Mutations in a minibinder against a HigA family antidote protein

A lone tryptophan, set among phenylalanines and tyrosines, marked the binding site on the target, an addiction module antidote protein of the HigA family from Alphaproteobacteria. The binder was an 85-residue miniprotein. All structures and binding effects described here were computed, and none was measured.

Target sequence: MSEGQLAKRLDVPRTRIERLTKQTTSLTVDTALRLSRFFGTTPEYWLNMQSSYDLANANVDVSAIKPLEMV

Starting binder: PLLLHSSSEEKDKKIDKLIQELKKKVQEDEKNGGANGVLNYKIFLKMLKKILELDAAEAPADDEDEDDDEDEAAERAALAKRQHQ

In silico complex, binder last:
């Protein structure tokens, strides 16, 4: 059996999956489409999971931004 | 037979079983709304990691990872912000 059986089935380099597992890269739309087809889910499922993860780990200071005031 | 080293077939069966388990978990999570994205994503990533490790067991564990300029840039930025050192 050749290496990267999962990577081969997804038609991506093994390193893309490895970087996802390390969370050194974000899950892209390309990867979401491939995962959705492979696992039988929607692409939105994957993107929503990554977005939730990113929000939980976000370290962005927005205190200088004032909310838009209504008239 | 022993002469053919059936370990490759055992790995394929293990990998396929893990992939099927992963499929079930993912489909169940989607049906439940996926509200626990952070927790479920961590589990998904851990299962992916196990599958990659099983795939690598027959291959040398050499440094075959591609260098990523994006990762390198992030490391340089982190070092720069630590200039007090």
């Amino acid at each position: 059996m050749s290496e990267g059986q999962l990577a081969k089935r997804l038609d991506v380099p093994r390193t893309r999956i490895e970087r996802l597992t390390k969370q050194t890269t974000s899950l892209t739309v390309d990867t979401a489409l491939r995962l959705s087809r492979f696992f039988g889910t929607t692409p939105e499922y994957w993107l929503n999971m990554q977005s939730s993860y990113d929000l939980a780990n976000a370290n962005v200071d927005v205190s200088a931004i004032k909310p838009l005031e209504m008239v | 037979p022993l002469l053919l080293h059936s370990s490759s077939e055992e790995k394929d069966k293990k990998i396929d079983k893990l992939i099927q388990e992963l499929k079930k978990k993912v489909q169940e999570d989607e049906k439940n709304g996926g509200a626990n994205g952070v927790l479920n994503y961590k589990i998904f990533l851990k299962m992916l990691k196990k599958i990659l490790e099983l795939d690598a067991a027959e291959a040398p564990a050499d440094d075959e990872d591609e260098d990523d300029d994006e990762d390198e840039a992030a490391e340089r930025a982190a070092l720069a912000k630590r200039q007090h050192q």

In the starting model, the binder's first helix lay against target Phe38, Phe39, Tyr45 and Trp46. Its second helix ran from target Tyr53, past Trp46 and Thr21, to Gln5. Each step was compared with the current lead, initially this design. All mutations were in the binder.

The first step combined Val38→Ala, Leu54→Ile and Asp67→Glu, and predicted binding was essentially unchanged. Alanine kept valine's contact with target Ser52 but no longer reached Tyr53. The other positions had no steady contact before or after. The starting design remained the lead.

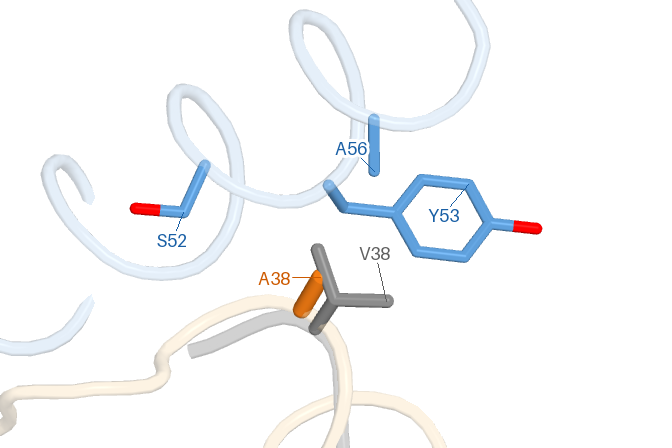
Val38→Ala beside target Ser52, Tyr53 and Ala56, with the old side chain gray, the new one orange and target residues blue. Only one of the repeated predictions is pictured each time, with dashes for its possible hydrogen bonds; the text goes by what most predictions agree on, which may be fewer bonds.

With Leu45→Pro and Ala56→Asn, the modelled interface deteriorated. Proline still touched target Thr21 and Gln23, and asparagine gained a hydrogen bond to target Arg14, but the pose shifted and binder Val38 lost its packing. A mid-helix proline breaks backbone hydrogen bonding and may have distorted the second helix. The pair was dropped.

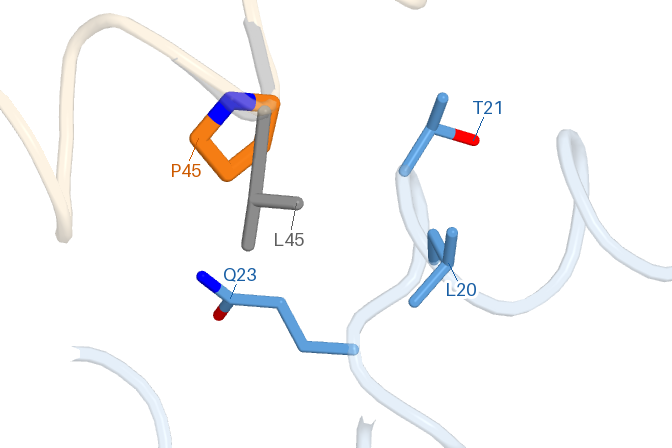
Leu45→Pro with target Leu20, Thr21 and Gln23.

Val26→Ala and Tyr41→Met made little predicted difference and were not kept. Alanine still met target Tyr45 and Trp46. Methionine retained contact with target Met49 and Tyr53 but gave up tyrosine's packing on Leu27 and hydrogen bonds to Gln23 and Gln50, suggesting that those bonds were dispensable.

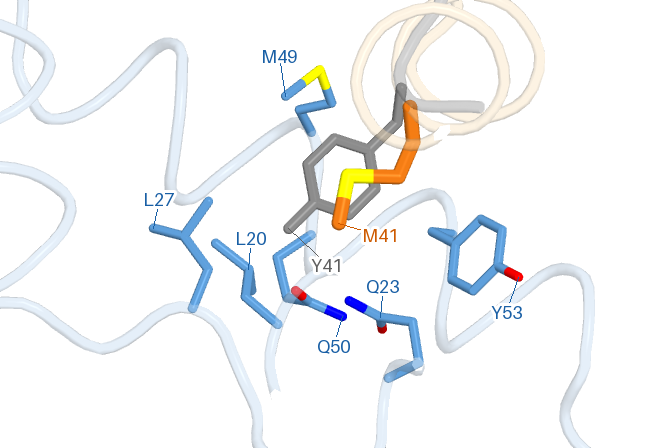
Tyr41→Met with target Leu20, Gln23, Leu27, Met49, Gln50 and Tyr53.

Asp12→Leu with Val38→Ala was expected neither to help nor to hurt, so the lead stood. Position 12 only grazed the target, at Gln5 before and Gly4 after. This time Ala38 touched both target Ser52 and Tyr53, as valine had.

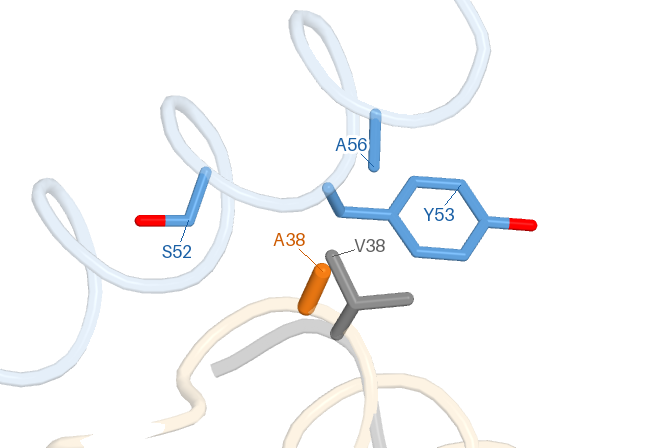
Val38→Ala with target Ser52, Tyr53 and Ala56.

Pairing Tyr41→Met with Asp71→Glu left the modelled interface about as good as before. Methionine again settled against target Met49 and Tyr53, while position 71, in the third helix, lost a faint contact with target Arg19. Neither mutation was adopted here.

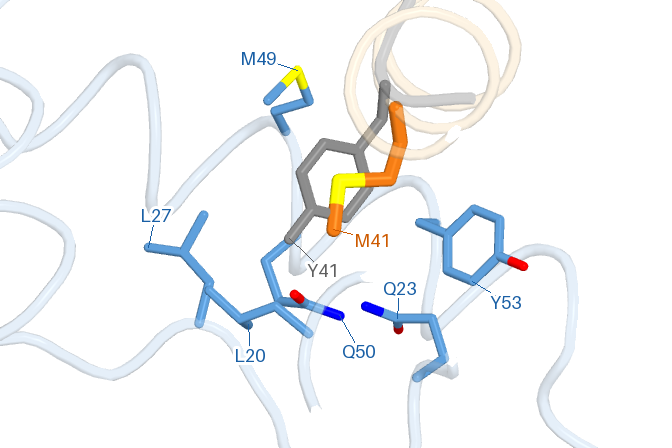
Tyr41→Met among target Leu20, Gln23, Leu27, Met49, Gln50 and Tyr53.

The design with Asn40→Ala and Asp55→Glu was predicted to bind more tightly and became the current lead. Aspartate had hydrogen-bonded to the backbone of target Gln5, whereas the longer glutamate reached that of Leu6 while still resting on Gln5. Position 40 stayed peripheral, near target Met49, though alanine generally stabilizes a helix better than asparagine. Either mutation could have contributed.

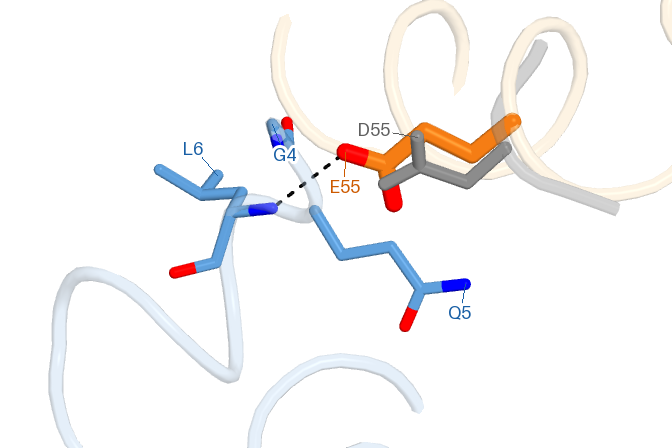
Asp55→Glu with target Gly4, Gln5 and Leu6.

Glu30→Leu and Glu55→Asn were expected to hurt badly and were discarded. Leucine preserved packing on target Thr41 and Tyr45 but could not replace glutamate's hydrogen bonds to the backbone and side chain of Thr42. Asn55 lost the bond to the target Leu6 backbone and only skimmed Gly4 and Gln5. Removing polar anchors at both ends of the site probably explained the large decline.

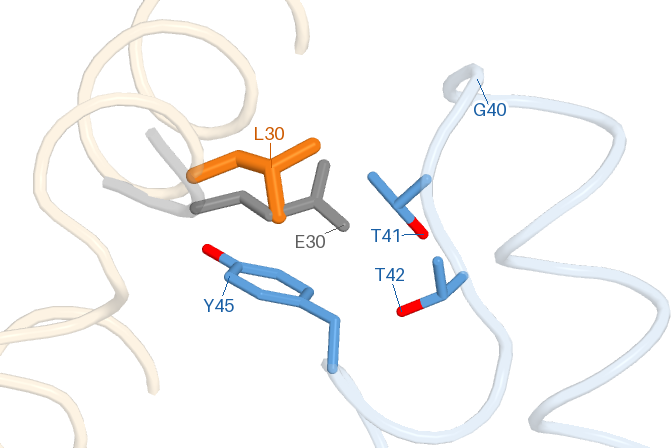
Glu30→Leu with target Gly40, Thr41, Thr42 and Tyr45.

After Asp12→Val and Gln27→Val, predicted binding held steady, and the lead was retained. Position 12 remained at the fringe, near the target's N-terminus. Val27 lacked glutamine's hydrogen bond to the backbone of target Phe39, which therefore appeared to matter little.

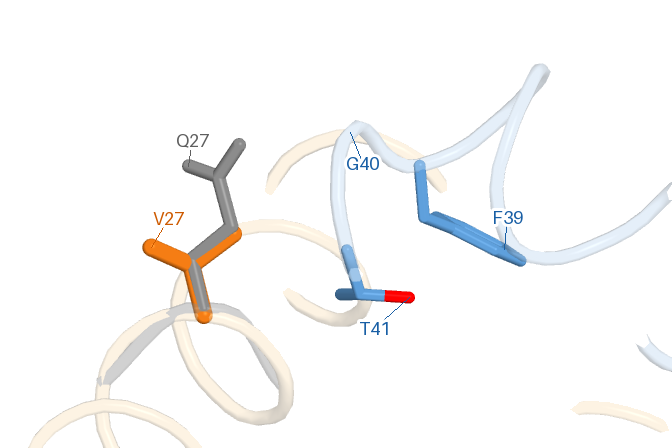
Gln27→Val with target Phe39, Gly40 and Thr41.

Gly37→Pro with Tyr41→Met improved the modelled interface, and both were carried forward. Glycine had only brushed target Met49, but proline packed against Ser52. At the start of a helix, proline can stiffen the backbone without breaking it. Met41 lay on target Met49 and Tyr53, giving up tyrosine's bond to Gln50. Its earlier neutral showings pointed toward proline as the source of the gain, although the two may have cooperated.

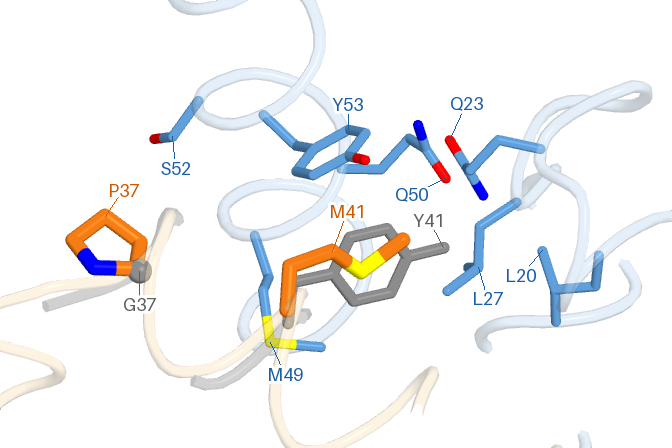
Tyr41→Met and Gly37→Pro with target Leu20, Gln23, Leu27, Met49, Gln50, Ser52 and Tyr53.

Glu30→Asp and Leu45→Ala gave weaker predicted binding and were set aside. Aspartate kept the hydrogen bonds to target Thr42, and alanine touched target Thr21 as well as leucine's partner, Gln23, so these contacts did not explain the result. Alanine may have buried less surface. Binder Arg76 also came close to the like-charged target Arg19.

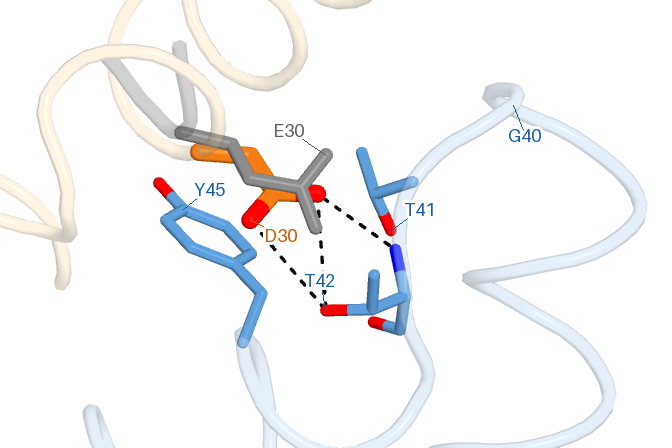
Glu30→Asp with target Gly40, Thr41, Thr42 and Tyr45.

With Asp29→Ser, Leu52→Tyr and Glu55→Tyr, the modelled interface deteriorated sharply, leaving the lead in place. Serine preserved the hydrogen bond to target Tyr45. Tyr52 bonded to target Glu18 but lost leucine's hydrophobic contact with Ile17. Tyr55 exchanged glutamate's bonds to the target Gln5 and Leu6 backbone for one to Gly4. The bulky rings may have fitted this end of the site poorly despite their new bonds.

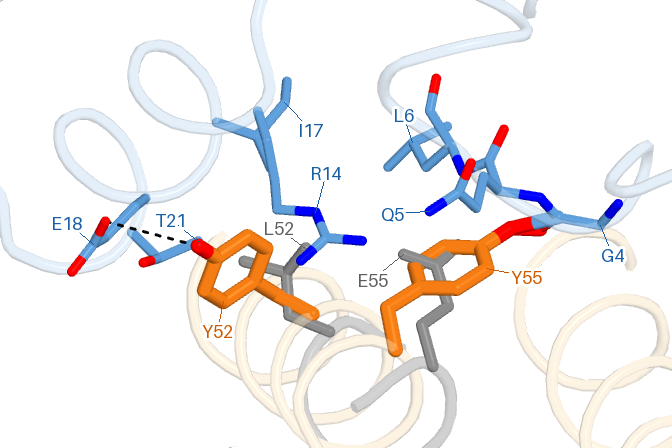
Glu55→Tyr and Leu52→Tyr with target Gly4, Gln5, Leu6, Arg14, Ile17, Glu18 and Thr21.

A variant carrying Lys23→Ala, Glu30→Lys and Leu45→Val was predicted to bind more weakly and was not kept. Ala23 still met target Phe39, and Val45 touched target Thr21 as well as Gln23. Lys30 bonded to the backbone of target Gly40 but lost the bonds to Thr42, whose backbone amide a lysine side chain cannot accept a bond from. That loss was a plausible cause, though not an isolated one.

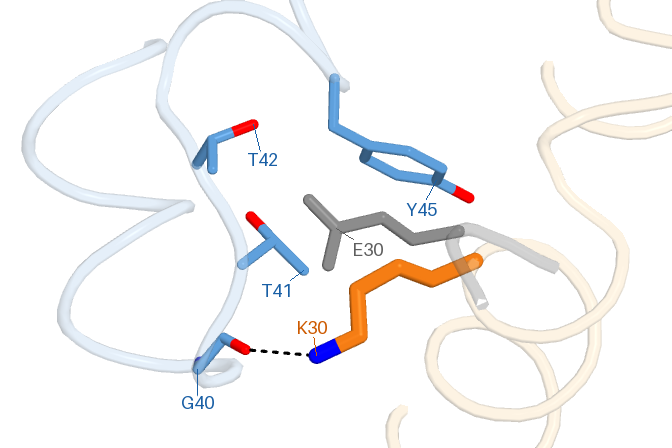
Glu30→Lys with target Gly40, Thr41, Thr42 and Tyr45.

Pro37→Lys and Leu48→Tyr were expected to hurt severely and were rejected. The complex could not be modelled with confidence, so the new contacts were unknown. Proline had rested on target Ser52, and leucine on Ile17 and Thr21. Tyrosine may have been too large for that space, but losing the proline could also have mattered.

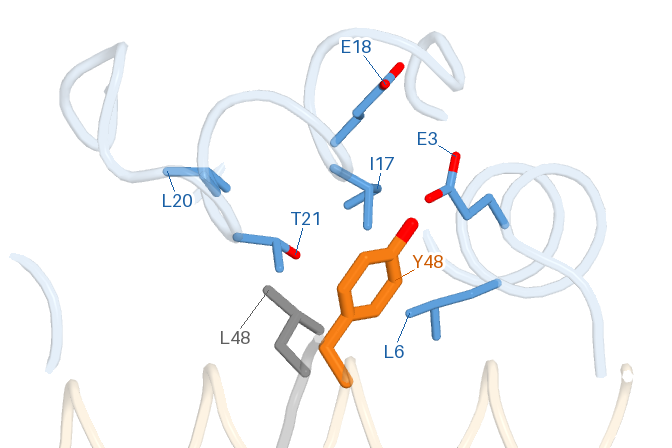
Leu48→Tyr with target Glu3, Leu6, Ile17, Glu18, Leu20 and Thr21.

Predicted binding weakened with Val38→Ile and Leu45→Gln, and both were dropped. Isoleucine kept target Tyr53 and Ala56 but lost Ser52. Gln45 moved from target Gln23 to Thr21 and hydrogen-bonded to the Leu20 backbone. Every replacement of Leu45 so far had accompanied a decline, suggesting that leucine's shape suited the spot, though it was never changed alone.

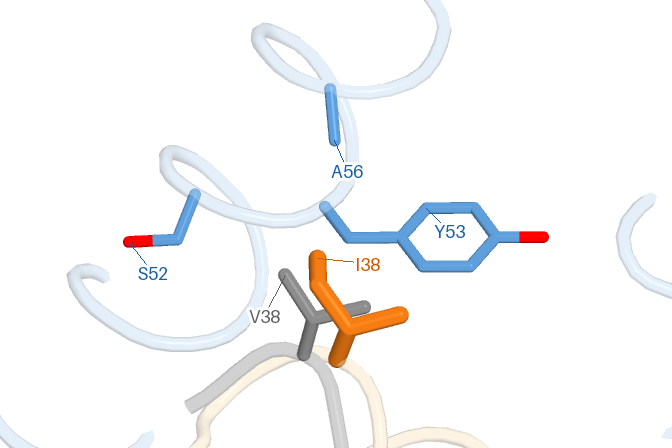
Val38→Ile with target Ser52, Tyr53 and Ala56.

Val26→Ala and Lys49→Arg had no appreciable predicted effect, and the lead stayed. Alanine lost target Phe39 and Thr41 but held Tyr45 and Trp46, while arginine leaned on target Thr21, which lysine had only grazed. The effects may have been small or may have cancelled.

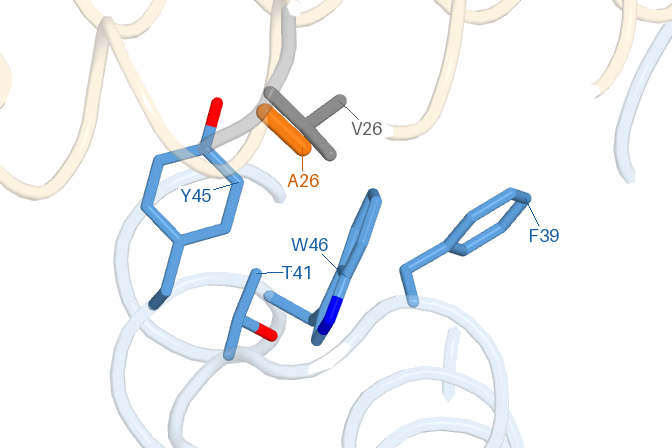
Val26→Ala with target Phe39, Thr41, Tyr45 and Trp46.

Asp29→His, Asp68→Glu and Asp71→Glu improved the modelled interface and were adopted. Like aspartate, histidine hydrogen-bonded to target Tyr45 and packed against it, though its ring may have offered a broader surface. Positions 68 and 71 had no steady target contact either way. Binder Leu45 gained contact with target Tyr53, while binder Phe44 lost Met49. The contacts did not clearly identify the source of the gain.

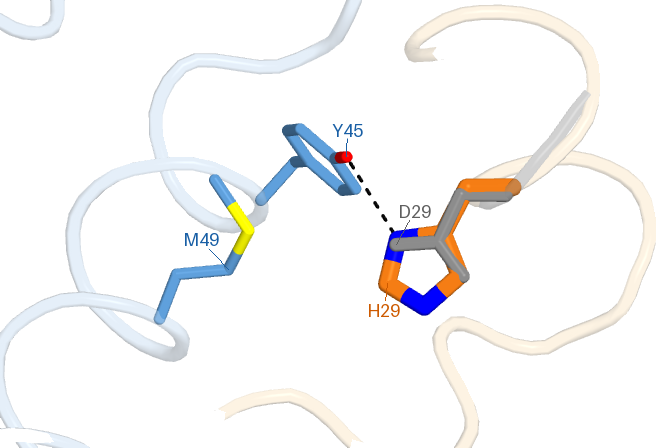
Asp29→His with target Tyr45 and Met49.

This design was the best overall, with a confidently modelled interface and much tighter predicted binding than the start. It carried Asp29→His, Gly37→Pro, Asn40→Ala, Tyr41→Met, Asp55→Glu, Asp68→Glu and Asp71→Glu.

Final binder: PLLLHSSSEEKDKKIDKLIQELKKKVQEHEKNGGANPVLAMKIFLKMLKKILELEAAEAPADDEDEDEDEEEAAERAALAKRQHQ

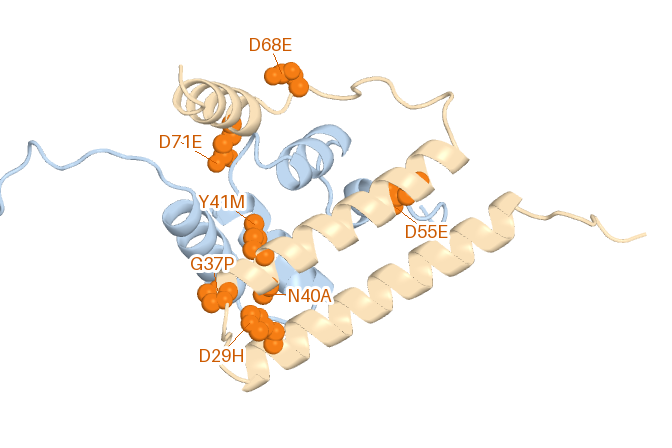
The whole final complex, with the target pale blue, the binder pale orange and side chains that differ from the start as orange spheres.

The predictions favored a hydrophobic core between two acidic anchors. Binder Ile19, Leu22, Val26 and Phe44 covered the patch formed by target Phe38, Phe39 and Trp46, although only Val26 was varied, and it tolerated alanine. Leucines at binder positions 45, 48 and 52 lined the stretch from target Ile17 to Gln23. The favored anchors were binder Glu30, bonded to target Thr42, and Glu55, bonded to the target Leu6 backbone. Binder Pro37, Val38 and Met41 suited the surface around target Met49, Ser52 and Tyr53, and His29 suited Tyr45.

With the caution that mutations always came in groups, the predictions argued against replacing either glutamate anchor or Leu45, against proline in the middle of the second helix, and against tyrosine at binder positions 48, 52 and 55. New hydrogen bonds alone did not ensure tighter predicted binding.